# Nanobody design against a Crotonoideae S-protein homolog

The site on this S-protein homolog from Crotonoideae poses a problem of mixed chemistry. Its strands and neighboring loops place aromatic and aliphatic side chains among acids, bases and amides, so a binder has to cover greasy surface without stranding polar groups that would otherwise face water. All structures and binding effects described here come from computer prediction, not measurement.

Target sequence: MSRPFLDDIFHGLAILTILLAAATKAHGDTIVHVLNGLPKGSQALQNDFKSNDTSIPIIRKIMGAGEEYHWKVEGGVEYTCFSVWTSNFQKWTVFEPRRDQNHADVFWVVKEDGFYRSWDNKTWVKKAEWESE

Starting nanobody (VHH): QVQLVESGGGLVQPGRSLRLSCAASGYTVSKRINAWYRQAPGKQRELVASINPFGLTDYADSVKGRFTISRDNGKNTVYLQMNSLKPEDTAVYYCNVYLTNYWGQGTQVTVSS

The two are predicted to dock like this:
Amino acid sequence: MSRPFLDDIFHGLAILTILLAAATKAHGDTIVHVLNGLPKGSQALQNDFKSNDTSIPIIRKIMGAGEEYHWKVEGGVEYTCFSVWTSNFQKWTVFEPRRDQNHADVFWVVKEDGFYRSWDNKTWVKKAEWESE
Amino acid sequence: QVQLVESGGGLVQPGRSLRLSCAASGYTVSKRINAWYRQAPGKQRELVASINPFGLTDYADSVKGRFTISRDNGKNTVYLQMNSLKPEDTAVYYCNVYLTNYWGQGTQVTVSS
Repeated sequence: MSRPFLDDIFHGLAILTILLAAATKAHGDTIVHVLNGLPKGSQALQNDFKSNDTSIPIIRKIMGAGEEYHWKVEGGVEYTCFSVWTSNFQKWTVFEPRRDQNHADVFWVVKEDGFYRSWDNKTWVKKAEWESE
Repeated sequence: QVQLVESGGGLVQPGRSLRLSCAASGYTVSKRINAWYRQAPGKQRELVASINPFGLTDYADSVKGRFTISRDNGKNTVYLQMNSLKPEDTAVYYCNVYLTNYWGQGTQVTVSS
């Protein structure tokens, strides 16, 4: 007869350790994806990405309709974007560790009516709308 | 009501400097993209410099290294420091909230011997 009680306890601890490690690993491995989902022929979308880590430079991306930009988020930092499209603008949180760190990916699509997030590229939630004037 | 009032233009010799000011009211300069445009006679208005809420600046190639956009949030004022001025910089300079119809009336800059 195997030692099922001790083996079961050790296997349970090992499985729990693996699950806890997987649950805590996320923010160094998350890839953020931003898609310009505006209609074909739209004016370019300007996205300025800023981390709360001041040693990381602000990055400007001028994106035509259908273009995609992605990067790996390291060190548990927060990213904010300032977006401009015609007279529309918005400042929005692209990556927030408490919200996003347990996901391998964060997907964003910028549309005419706002900013949509998905963790699996299938289920989308509108998170922000354009401001204008 | 948004208002933008430019000042600081004038006649200067080539190689000299001017500092333009844009006093803004009706919005907070640190929350928008602020821009300087210029228009020479018979030319289209062109973007010269911009500054966004993060402090990121951008410049036309013709002024890079010579012009500096900045702002003073306490005074709600946007500046354009223009160094090493050339005759080609002669224009009316306009302050603008980027991609809007909010414009100042402009200030003339003339660079001539």

Numbering runs sequentially along each chain and follows no antibody scheme. Every swap is made in the nanobody, on the parent sequence, meaning the best design up to that point.

In the starting model, the nanobody's CDR1 lays Arg32 against target Phe89, and Ile33 against target Phe82 and Val84. In CDR2, Asn52 hydrogen-bonds to target Asp48, while Pro53, Phe54, Leu56 and Asp58 also meet the strands. CDR3 reaches the target's loops, with Leu99 on Thr86 and Tyr102 hydrogen-bonded to Glu133.

Trial 1. Phe54Leu+Leu56Ser is predicted to weaken binding greatly. In the parent sequence, the Phe54 ring lies among the target's Asp48, Lys50, Ile58, Thr80, Cys81, Phe82 and Lys91, and Leu56 rests on target Ile58 and Arg60. The variant cannot be placed reliably on the target. Both swaps remove nonpolar surface from CDR2, a plausible cause, though their effects cannot be separated.

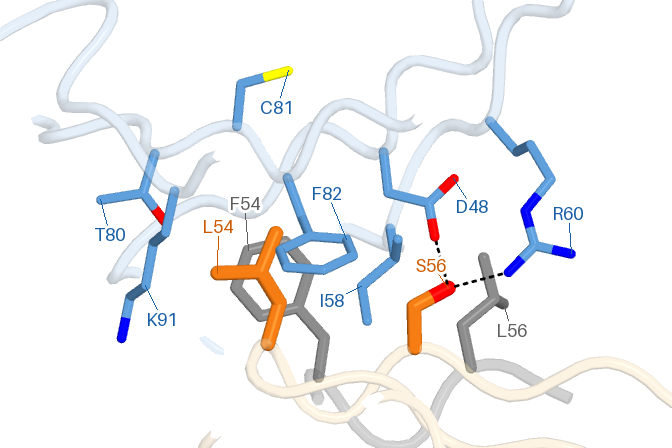
Phe54Leu+Leu56Ser near target Asp48, Ile58, Arg60 and Phe82, with old side chains in gray, new ones in orange and target residues in blue. In every panel, a dashed line is a polar contact in that particular model; some don't hold up in repeat predictions, and the text doesn't count them.

Trial 2. With Pro53Ser+Phe54Trp, predicted binding falls sharply, and no dependable complex emerges. In the parent sequence, Pro53 touches target Phe82 and probably stiffens CDR2, whereas serine is polar and more flexible. Tryptophan keeps position 54 aromatic but may be too bulky for the space. Either swap could be responsible.

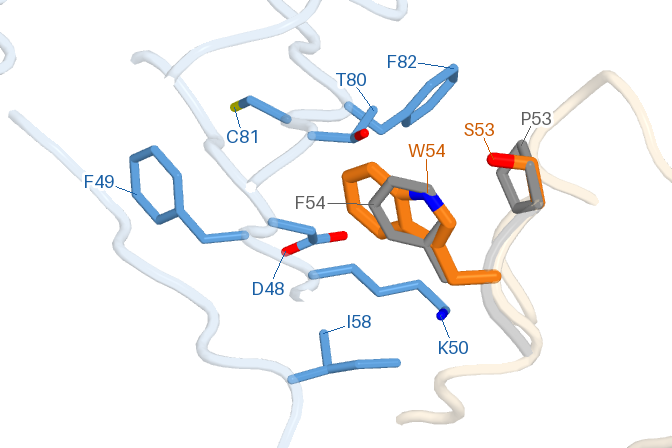
Pro53Ser+Phe54Trp overlaid on the parent sequence's pose, with target Asp48, Lys50, Thr80 and Phe82.

Trial 3. Phe54Val is predicted to weaken binding, and the nanobody's placement becomes uncertain. This swap tests position 54 alone. Valine is hydrophobic but short and branched, so it probably cannot span the pocket formed by target Ile58, Phe82 and their neighbors as a flat ring does.

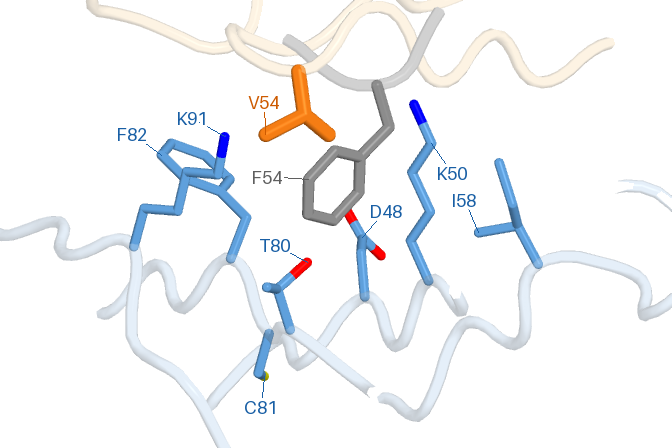
Phe54Val with target Asp48, Lys50, Ile58, Phe82 and Lys91.

Trial 4. Arg32Asn lowers predicted binding and leaves the docking in doubt. The CDR1 arginine lies against target Phe89, and its long chain and flat, charged tip are well suited to an aromatic face. Asparagine, shorter and neutral, probably cannot replace that contact.

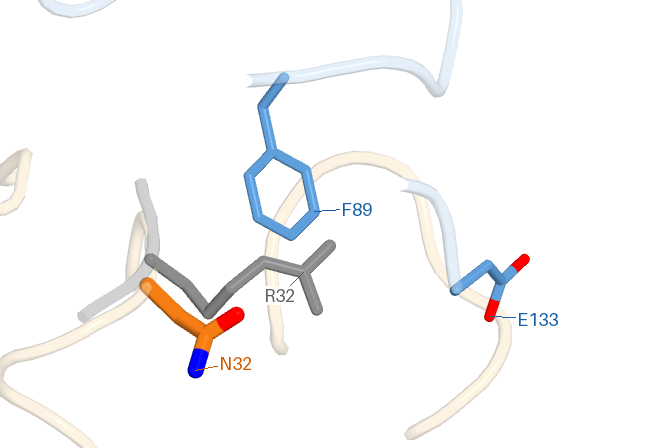
Arg32Asn with target Phe89 and Glu133.

Trial 5. Leu56Pro+Leu99Ile is predicted to weaken binding severely, with no trustworthy arrangement of the two proteins. Proline restricts the CDR2 backbone and lacks leucine's reach toward target Ile58 and Arg60. Isoleucine shifts the branch point of the CDR3 side chain that meets target Thr86. Proline is the more drastic change chemically, but the pair does not show which one matters.

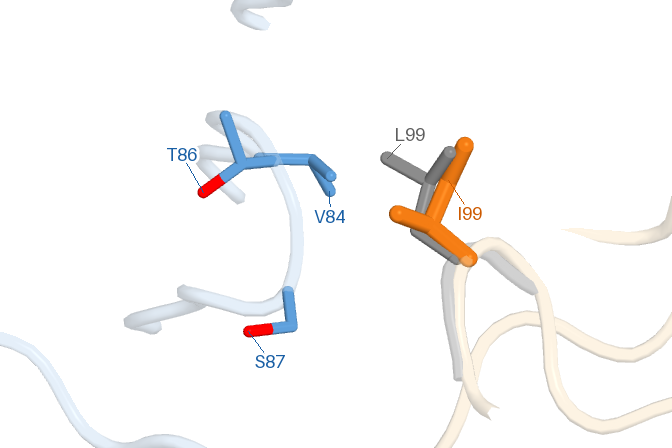
Leu99Ile overlaid on the parent sequence's pose, with target Val84, Thr86 and Ser87.

Trial 6. For Arg32Tyr+Phe54Ile, the prediction is much weaker binding and an unresolved binding mode. The swaps remove the positive charge beside target Phe89 and the ring beside target Phe82. Both positions have already proved sensitive on their own, so both may contribute.

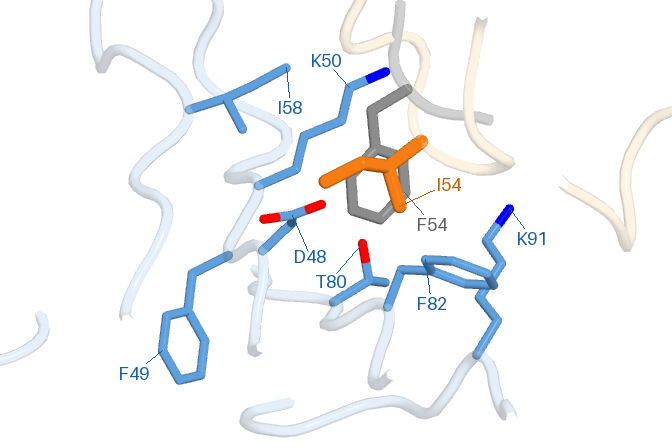
Phe54Ile with target Asp48, Lys50, Ile58, Thr80 and Phe82.

Trial 7. Ile33Trp+Phe54Leu is also predicted to weaken binding by a wide margin. Tryptophan may crowd the spot where Ile33 meets target Phe82 and Val84, while leucine again takes the ring out of position 54. With no reliable complex to inspect, these remain inferences.

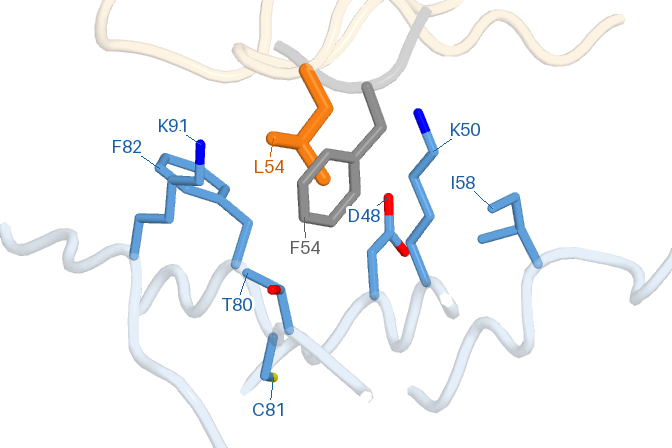
Phe54Leu with target Lys50, Ile58, Thr80, Phe82 and Lys91.

Trial 8. Tyr98Lys leaves predicted binding essentially unchanged. The CDR3 tyrosine only grazes target Val84, and lysine finds no lasting partner, which suggests that this side chain contributes little directly. The neighboring Leu99 loses its contact with target Thr86 at no evident cost. The starting design remains the parent sequence.

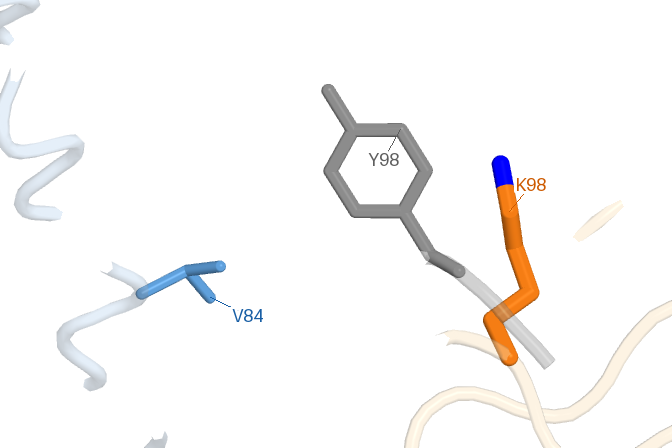
Tyr98Lys with target Val84.

Trial 9. Pro53Glu+Thr100Asp brings a steep drop in predicted binding, and the model fails to settle on a complex. Thr100 in CDR3 has no consistent target contact at this stage, whereas Pro53 sits on target Phe82. A carboxylate against that ring, together with a looser CDR2, is a plausible explanation, but an effect of Asp100 cannot be excluded.

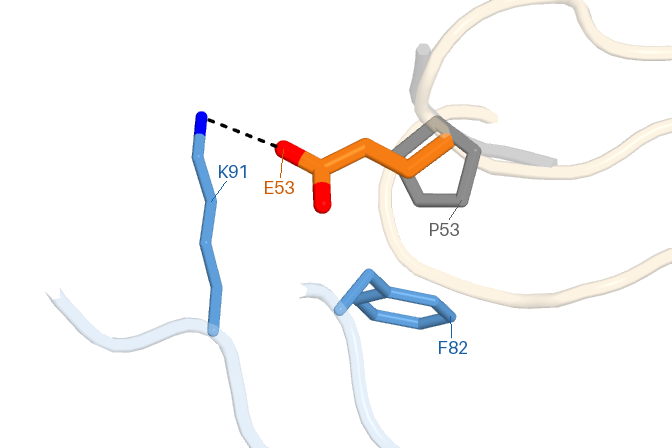
Pro53Glu with target Phe82 and Lys91.

Trial 10. Asp58Ser is predicted to strengthen binding greatly. The nanobody's Asp58 forms a salt bridge with target Arg60, which the serine merely brushes, so the contacts do not explain the gain. One possibility is that the charge pair does not repay the cost of stripping water from the carboxylate. Ser58 joins the parent sequence.

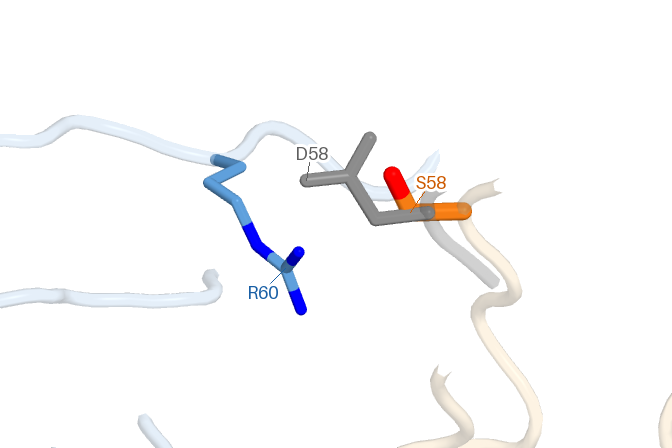
Asp58Ser with target Arg60.

Trial 11. Leu99Arg produces a large gain in predicted binding. Where leucine rests on target Thr86, arginine lies along target Gln43 and Val84, hydrogen-bonding to Gln43 and to the backbone of target Ala44 and Val84. Its length and hydrogen-bond donors appear to let CDR3 reach acceptors that leucine cannot use. Arg99 is carried forward.

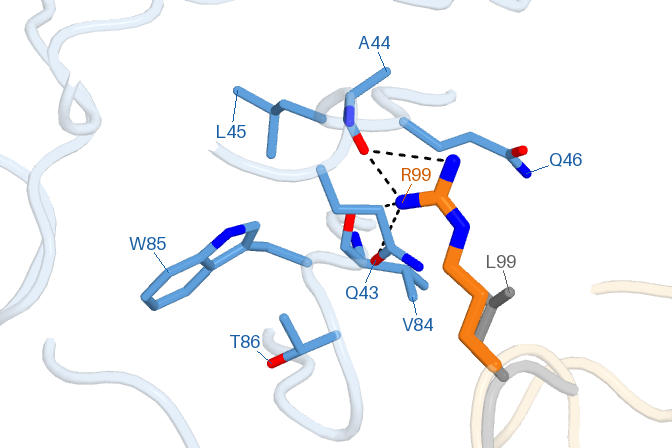
Leu99Arg with target Gln43, Ala44, Val84 and Thr86.

Trial 12. Ile33Gln+Phe54Tyr is predicted to strengthen binding. Gln33 gives up isoleucine's contact with target Val84 but stays on target Phe82 and adds a hydrogen bond to target Gln46. Tyr54 keeps the ring's packing and adds hydrogen bonds to target Thr80 and the backbone of target Cys81 and Phe82. The nanobody's Asn52 now also touches Phe82. Each swap adds polar contacts, so this trial cannot apportion the gain, and both enter the parent sequence.

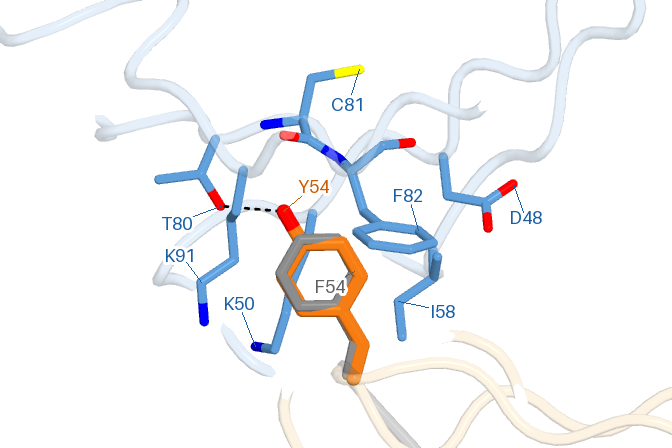
Phe54Tyr with target Asp48, Lys50, Thr80, Cys81 and Phe82.

Trial 13. Under Tyr98Pro+Tyr102Gln, predicted binding weakens markedly. Gln102 keeps the hydrogen bond to target Glu133 and also presses against it, while Pro98 trades light contact with target Gln46 and Val84 for light contact with target Thr86. The notable losses lie elsewhere: Arg99 leaves target Gln43 and picks up Thr86, and Arg32 loses a hydrogen bond that it makes to the target Ser87 backbone in the parent sequence. Since position 98 tolerated lysine earlier, proline may be reshaping the CDR3 backbone, though Gln102 could also be involved.

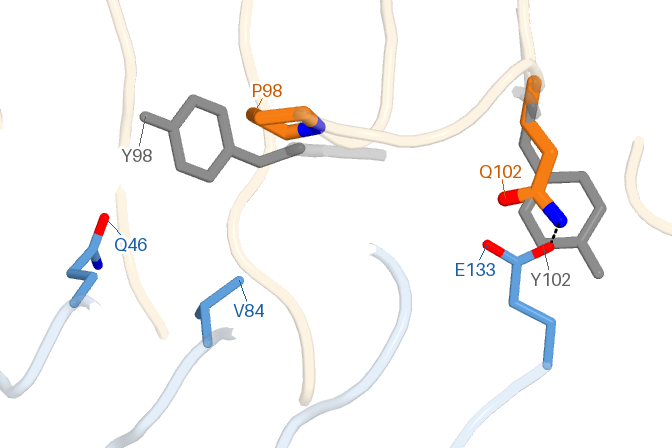
Tyr98Pro+Tyr102Gln with target Gln46, Val84 and Glu133.

Trial 14. Asn52Met+Tyr54Arg is predicted to weaken binding drastically, and no credible complex is found. Methionine cannot reproduce the hydrogen bond from Asn52 to target Asp48. Arginine replaces the ring with a positive charge near target Lys50 and Lys91. Either change could unseat CDR2.

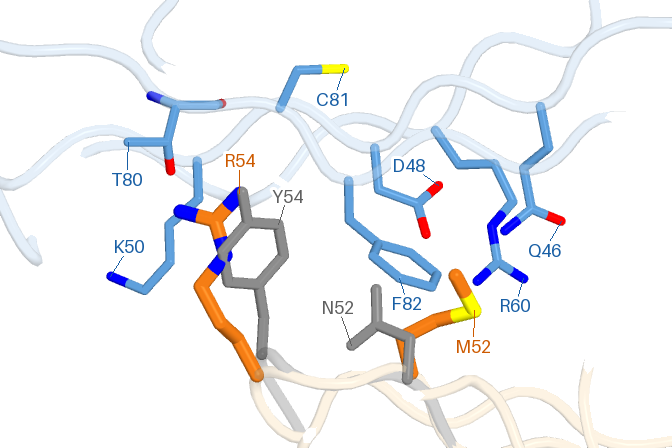
Asn52Met+Tyr54Arg overlaid on the parent sequence's pose, with target Asp48, Lys50, Thr80 and Phe82.

Trial 15. Tyr54Phe makes no appreciable difference to predicted binding. The hydrogen bonds to target Thr80, Cys81 and Phe82 disappear, but the ring packs against the same residues. The hydroxyl therefore seems dispensable, which points to Gln33 as the likelier source of the gain in trial 12. The parent sequence keeps Tyr54.

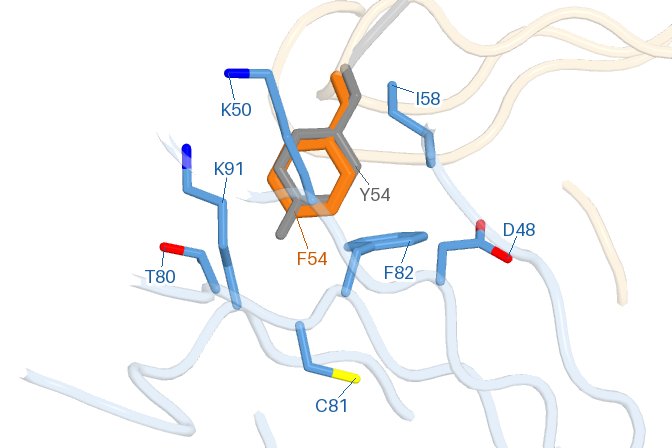
Tyr54Phe with target Ile58, Thr80, Cys81 and Phe82.

Trial 16. Tyr54Asn is predicted to weaken binding substantially. Asn54 hydrogen-bonds to the target Asp48 backbone, touches target Lys50 and bonds to it through its own backbone, but abandons the rest of the pocket. Leu56 gains contact with Asp48, while Arg32 and Arg99 lose their hydrogen bonds to target Ser87 and Gln43, respectively. New polar contacts apparently cannot replace the ring, which may also steady the wider interface.

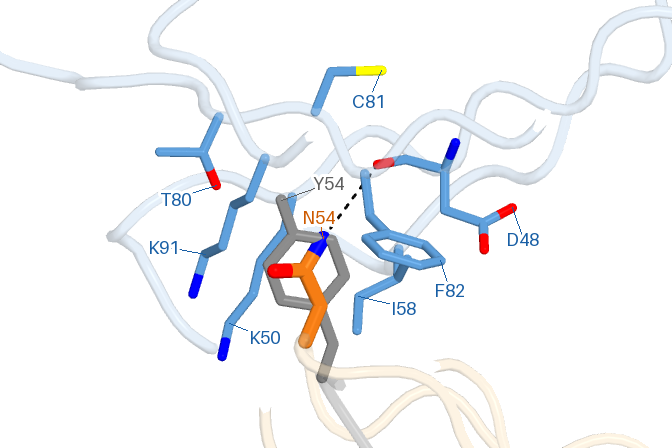
Tyr54Asn with target Asp48, Lys50, Ile58 and Phe82.

The best design overall is that of trial 12, carrying Ile33Gln+Phe54Tyr+Asp58Ser+Leu99Arg. Its interface is modelled with confidence, and it is predicted to bind much more strongly than the starting nanobody.

Final sequence: QVQLVESGGGLVQPGRSLRLSCAASGYTVSKRQNAWYRQAPGKQRELVASINPYGLTSYADSVKGRFTISRDNGKNTVYLQMNSLKPEDTAVYYCNVYRTNYWGQGTQVTVSS

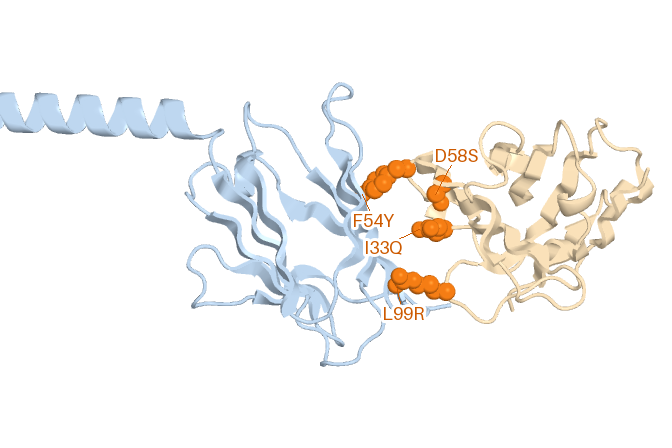
The final complex, with the target in pale blue, the nanobody in pale orange and the side chains that differ from the start as orange spheres.

Against this target, the predictions favor an aromatic anchor flanked by long polar side chains. Binder position 54 calls for phenylalanine or tyrosine in the pocket around target Ile58, Thr80 and Phe82. Arginine is favored at 99, reaching target Gln43 and nearby backbone, and at 32, against target Phe89 and the Ser87 backbone. Glutamine at 33 appears to suit target Gln46, and serine is preferred to aspartate at 58 despite the lost salt bridge. The binder's Asn52, Pro53, Leu56, Thr100 and Tyr102 complete the interface and are reasonable to retain, although each was changed only as part of a pair.

The predictions disfavor valine or asparagine at 54 and asparagine at 32. With less certainty, because the evidence comes from paired swaps, they also argue against other replacements for the ring at 54, tryptophan at 33, a polar or acidic residue in place of Pro53, and proline at 56 or 98.